Engineer: The target is a tyrosine-type recombinase/integrase from Hyphomicrobiales: MKADVSRYEARWPIGTKERVWLDVLLYTGLRRGDAVRLGPQHVTDGIAVIKTEKSGFTVEVTIPLLSTLVETLDAGPIAQDAYICGDRGTALTKESFENVFREACRAAKVEKSAHGLRKMGATRAANAGATVAELEAIFG

The starting minibinder has 82 residues: RMRERVRAILRRYAESPEKSAPFDDEGGMVQLVSVARHAAEDEESYQLLLEVLRRSREAGRISDAEFEEKTALVERIREELQ

Where do they meet?

Analyst: Binder helix 1 lies against target strand residues I47, E60 and T62. Helix 2 runs past the target's T28, G29 and P64 and the helix bearing R118 and A122. These structures are computed, so every effect on binding is a prediction rather than a measurement.

Engineer: In helix 2, E26 forms a salt bridge with target R118, and S34 hydrogen-bonds to the backbone of target P64. Does E26W with S34L gain affinity?

Analyst: Yes, predicted affinity improves, and this becomes the parent for further edits. W26 rests against target R118, K119 and A122, and L34 against P64 and L66. Burying nonpolar surface may outweigh the lost polar bonds, though neither edit can be credited alone.

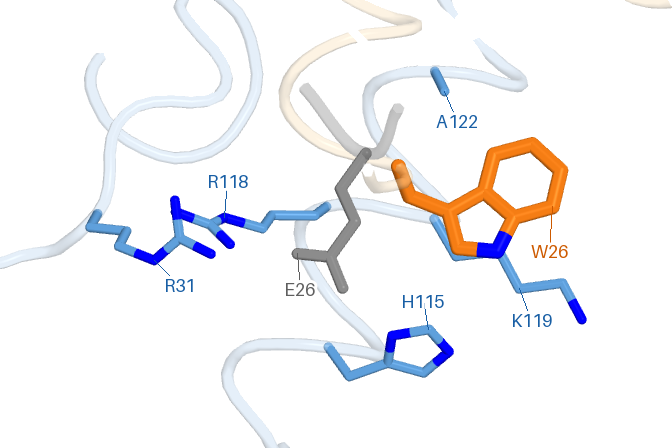
E26W near target R118, K119 and A122, with the old side chain gray, the new one orange and target residues blue. The close-ups each come from a single predicted structure, whose polar contacts are dashed; the description keeps to bonds found in a majority of the models.

Engineer: Binder G27 grazes target G29 and R118, while V30 sits against target Y27, G29, G121 and A122. Does G27Y with V30M improve or worsen binding?

Analyst: It greatly worsens predicted binding. No reliable pose emerges, perhaps because the larger side chains lack room.

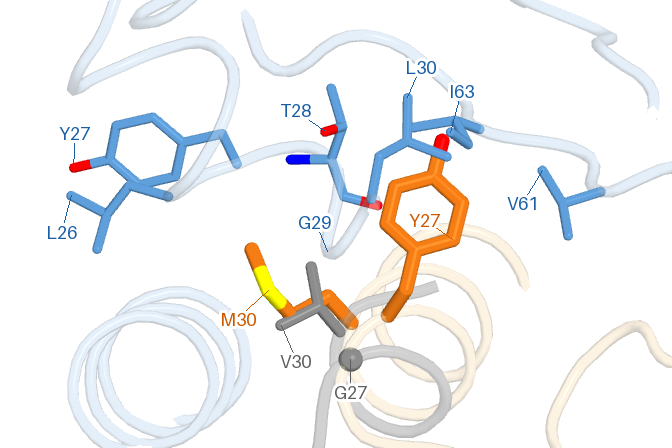
G27Y and V30M laid onto the parent's pose, near target Y27, T28 and G29.

Engineer: V6, in helix 1, only just reaches target I47. How does V6L stack up against the parent?

Analyst: Far ahead on predicted binding, so it is carried forward. L6 now packs against target I47, its extra length probably closing a hydrophobic gap.

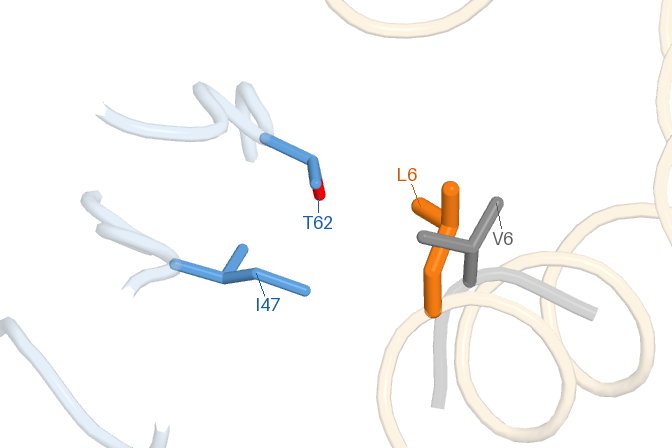
V6L beside target I47 and T62.

Engineer: Binder R5 touches target T44, D45 and I47, hydrogen-bonding to the T44 and I47 backbones. Is R5S worth it?

Analyst: Not for binding; little change is expected, and the parent stays. S5 hydrogen-bonds to target D45, which may offset the lost contacts.

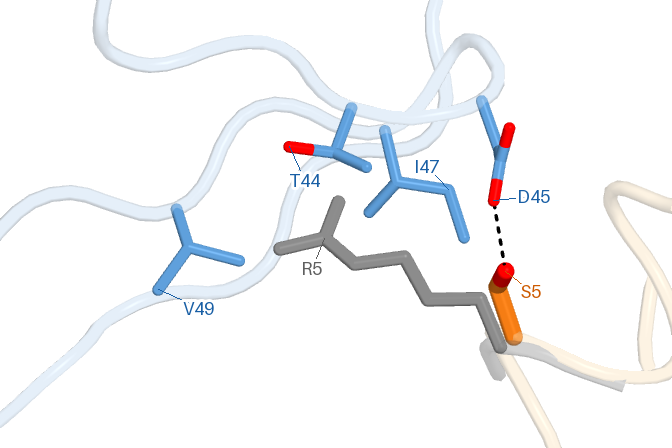
R5S near target T44, D45 and I47.

Engineer: Binder L34 lies against target P64 and L66. Does L34N raise affinity?

Analyst: No, predicted affinity falls sharply. N34 still touches target L66 and hydrogen-bonds to the Y27 backbone, but the pose shifts. This patch seems to prefer a hydrocarbon to an amide, which is costly to strip of water.

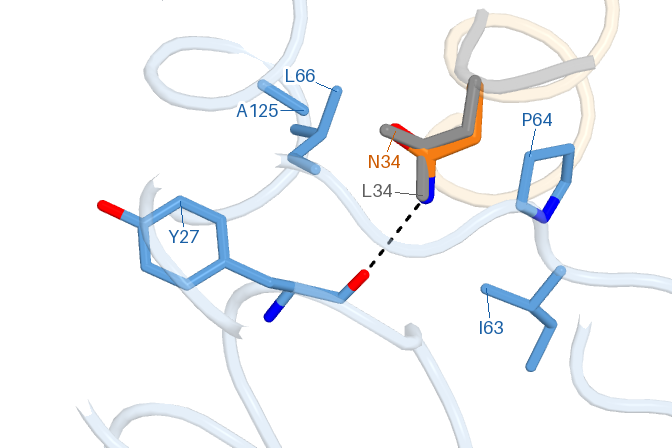
L34N near target Y27, P64 and L66.

Engineer: Y13, in helix 1, hydrogen-bonds to target E60 and T62, and binder G27 skims target T28, G29 and R118. Does Y13R with G27N help or hurt?

Analyst: It hurts predicted binding. N27 meets target R31 and bonds to the G29 backbone, but binder R13 finds no lasting partner and L34 leaves target P64. Those losses may outweigh the additions.

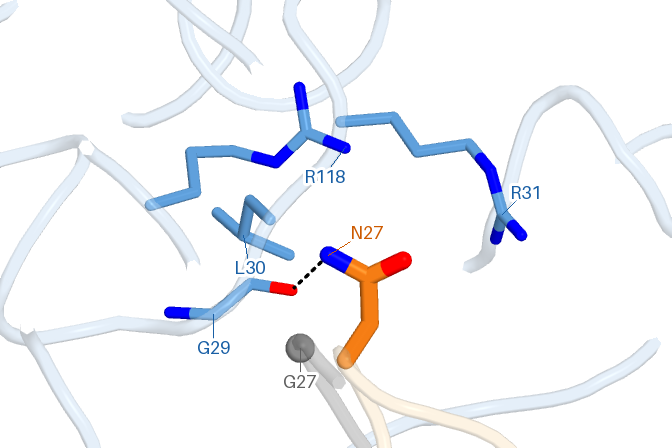
G27N near target G29, R31 and R118.

Engineer: Q31, in helix 2, hydrogen-bonds to the target's T28 backbone and touches V61 and I63. Binder L34 covers target P64 and L66. How does Q31T with L34Y compare?

Analyst: Far behind the parent in predicted binding, with no dependable pose. Threonine may be too short for the backbone bond, or tyrosine too bulky.

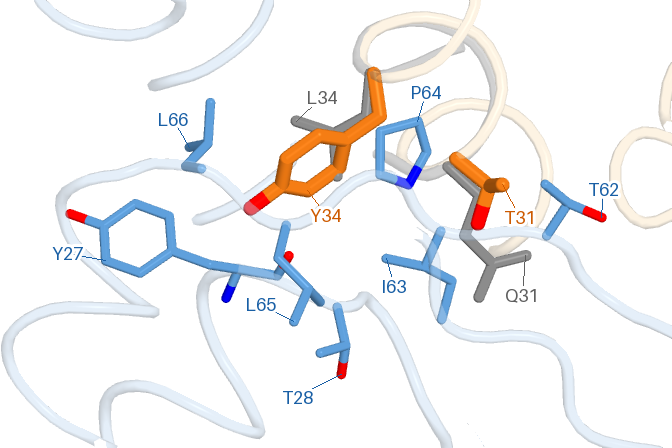
Q31T and L34Y laid onto the parent's pose, near target T28, P64 and L66.

Engineer: Binder I9 contacts target I47 and T62, and W26 leans on target K119 and A122. Is I9H with W26E worthwhile?

Analyst: Probably not; binding is predicted to fall. H9 keeps only target T62, E26 hydrogen-bonds to target H115, and binder E80 nears the like-charged target E134. Lost hydrophobic packing at either position could be responsible.

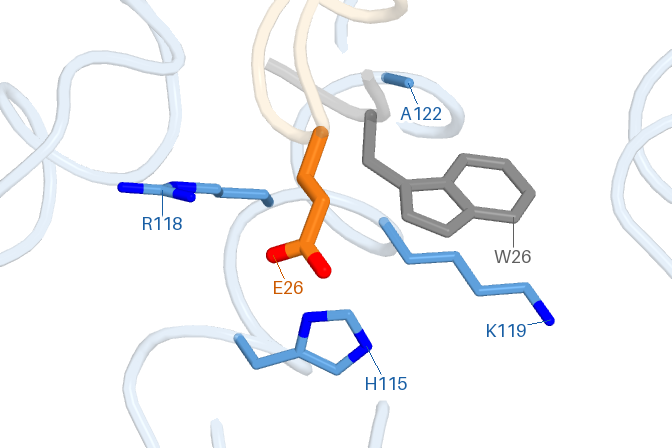
W26E near target H115, R118, K119 and A122.

Engineer: Binder Q31 bonds to the target's T28 backbone, and V35 rests on target T62 and P64. Is Q31L with V35H a gain in affinity?

Analyst: No, a large loss is predicted. The pose moves, leaving L31 against target A125 and H35 without a stable contact. Leucine's side chain cannot hydrogen-bond, which may remove an anchor.

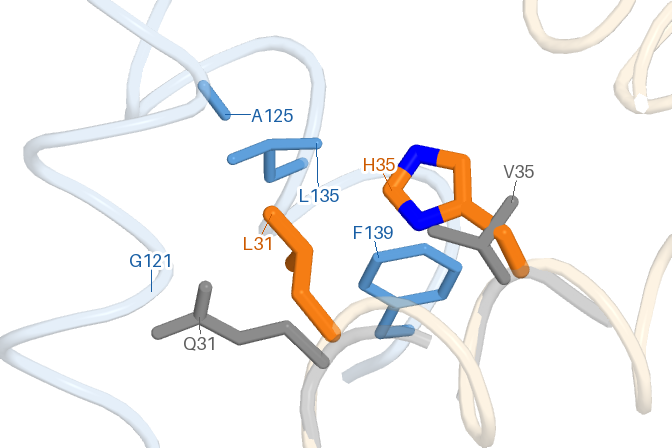
Q31L and V35H with the old binder laid onto the new pose, near target G121, A125 and F139.

Engineer: What about Q31F with H38F, replacing that same glutamine and a helix 2 histidine touching target P64? Better or worse?

Analyst: Much worse, by prediction. F38 reaches target P64 and L66, while F31 meets target T62 without the T28 bond. Aromatic packing apparently fails to compensate.

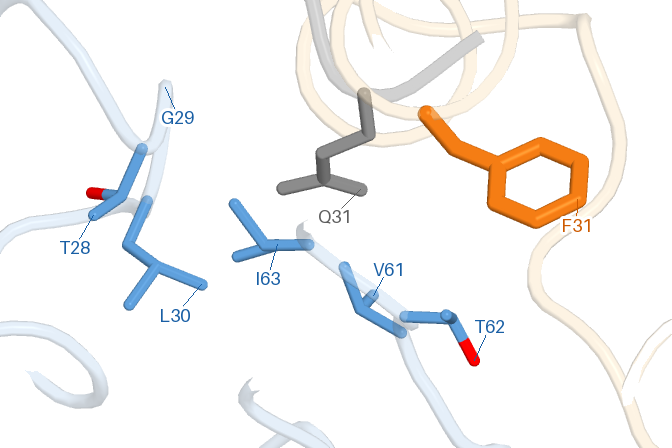
Q31F near target T28, T62 and I63.

Engineer: At the binder's tip, R1 touches target D45, and L6 sits on target I47. Where does R1N with L6V stand?

Analyst: Behind the parent on predicted binding. N1 scarcely reaches target D45, though V6 still touches I47. The result fits the earlier preference for leucine, but R1N may contribute.

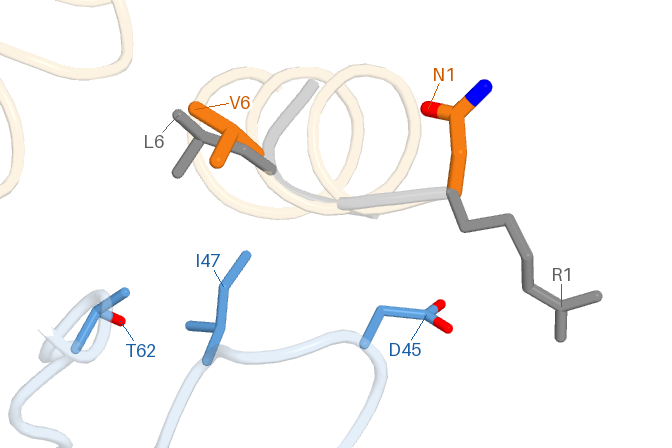
R1N and L6V near target D45, I47 and T62.

Engineer: Binder I9 lies against target I47 and T62. Is I9L worth making?

Analyst: Not for binding; it is predicted to be about level, so I9 stays. L9 keeps target I47 and trades T62 for V49, plausibly an even exchange.

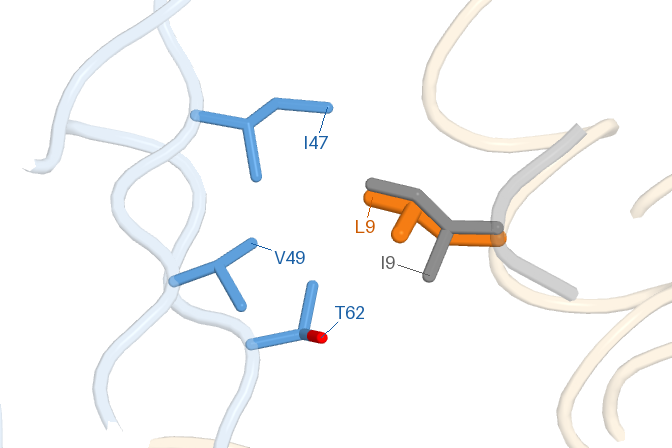
I9L near target I47, V49 and T62.

Engineer: Binder G27 brushes target T28, G29 and R118, and E80, in helix 4, grazes target G129 and A130. Does G27D with E80A increase affinity?

Analyst: No, modelled affinity drops. D27 forms salt bridges with target R31 and R118, while A80 has no steady partner. The contacts don't explain the drop, though partly burying a charge could be costly.

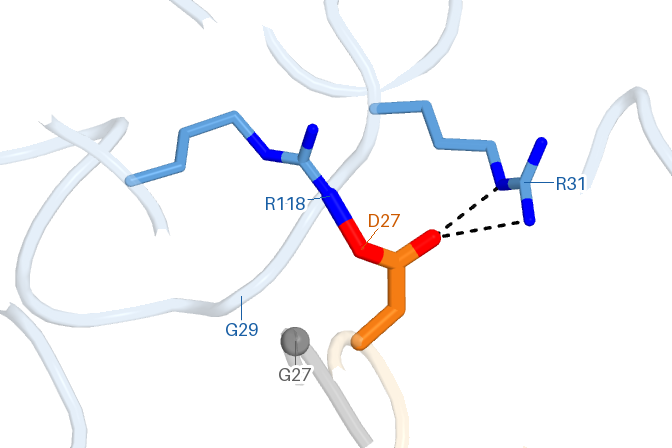
G27D near target G29, R31 and R118.

Engineer: Binder L6 meets target I47, and Q31 holds the target's T28 backbone. Does L6S with Q31M strengthen or weaken binding?

Analyst: It is predicted to weaken it severely, and no trustworthy pose appears. Serine offers little hydrophobic surface and methionine lacks glutamine's amide, so either could matter.

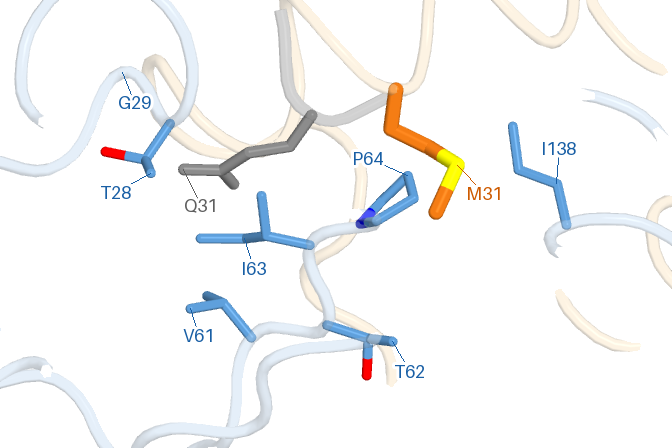
Q31M near target T28, V61 and I63.

Engineer: Binder M2 contacts target G46, I47 and P64, while Y13 bonds to target E60 and T62. How does M2Y with Y13L fare against the parent?

Analyst: Far behind in computed binding. Y2 retains only target I47, and L13 makes no persistent contact. Losing the hydroxyl at binder position 13 is a plausible cause, alongside reduced packing at position 2.

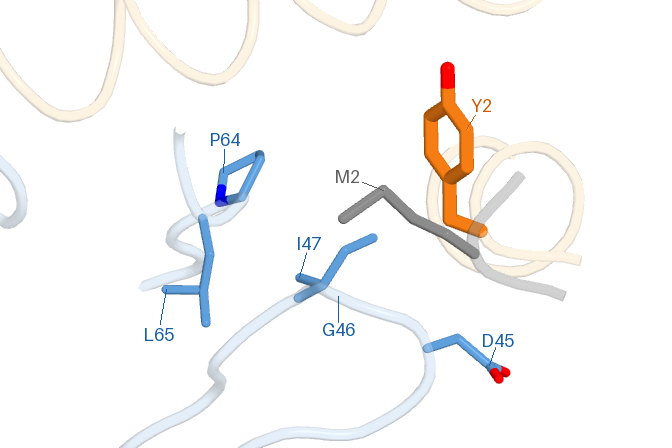
M2Y near target G46, I47 and P64.

Engineer: Binder V30 nestles against target G29 and A122. Any value in V30T?

Analyst: Not for binding; no real change is expected, and V30 stays. T30 keeps those contacts and hydrogen-bonds to the target's A122 backbone. Its similar branched shape probably preserves the fit.

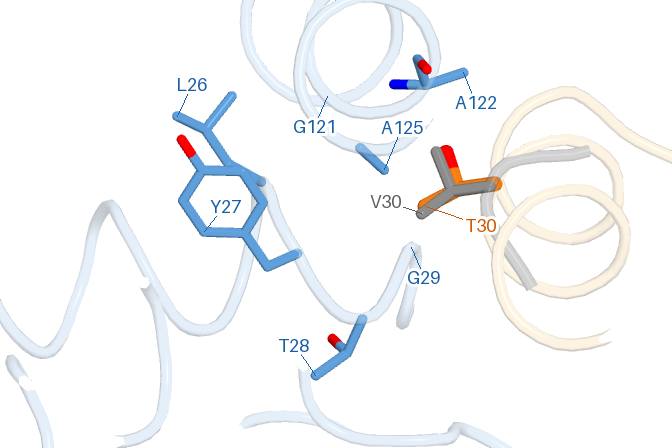
V30T near target G29, G121 and A122.

Engineer: Binder V35 touches target T62 and P64, and H38 also meets P64. Does V35L with H38A gain affinity?

Analyst: Yes, predicted affinity improves, making this the parent. Both positions keep their partners, while binder W26 gains target L135 and binder R37 gains target L66. Binder Q31 loses target I63, and L34 loses P64. The paired size changes may let helix 2 settle better.

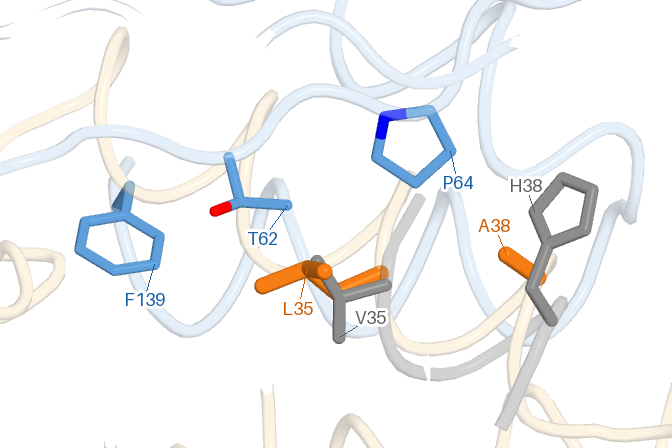
V35L and H38A near target T62, P64 and F139.

Engineer: S20, in a binder loop, grazes target V59 and E60, and G27 lightly meets target T28, G29 and R118. Does S20E with G27T improve or worsen binding?

Analyst: Worsens it, in the prediction. E20 remains peripheral. T27 hydrogen-bonds to target R118 and the G29 backbone, but binder W26 loses target H115 and L135. Added bulk may disturb the neighbouring tryptophan.

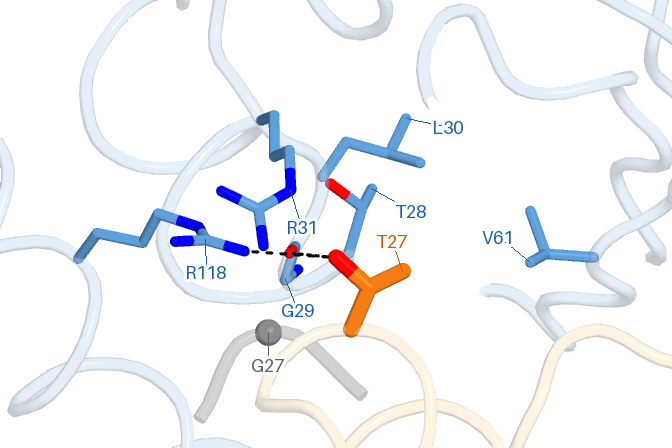
G27T near target G29, L30 and R118.

Engineer: Which design comes out best overall?

Analyst: The one carrying V6L, E26W, S34L, V35L and H38A, predicted to bind far better than the start: RMRERLRAILRRYAESPEKSAPFDDWGGMVQLVLLARAAAEDEESYQLLLEVLRRSREAGRISDAEFEEKTALVERIREELQ

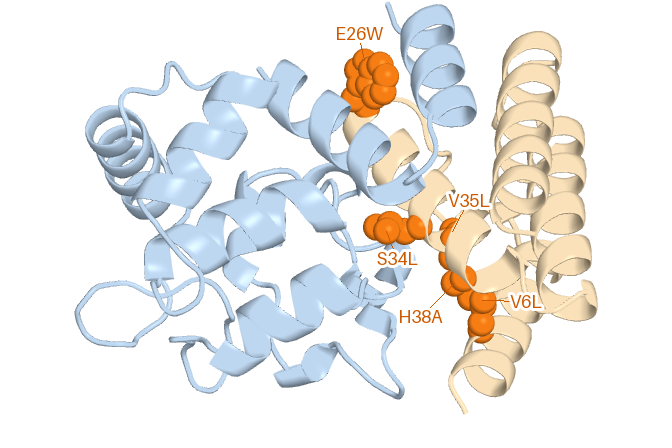
The final complex, with the target pale blue, the binder pale orange and side chains that differ from the start as orange spheres.

Engineer: So what does this target want from a binder?

Analyst: The predictions favor hydrophobic packing around well-placed polar anchors. The clearest cases are binder L6 against target I47 and binder L34 against target L66. Paired edits support tryptophan at binder position 26, along the target's R118 helix, and leucine at 35 with alanine at 38, over target P64.

They also favor keeping binder Q31 for the target backbone at T28, Y13 for target E60 and T62, and a tiny G27. Every replacement there lowers predicted binding, although each comes with another edit. Binder positions 5, 9 and 30 tolerate serine, leucine and threonine, respectively. The predictions argue against a polar residue at 34, a shorter one at 6, or added bulk at 27, even when it brings new hydrogen bonds or salt bridges.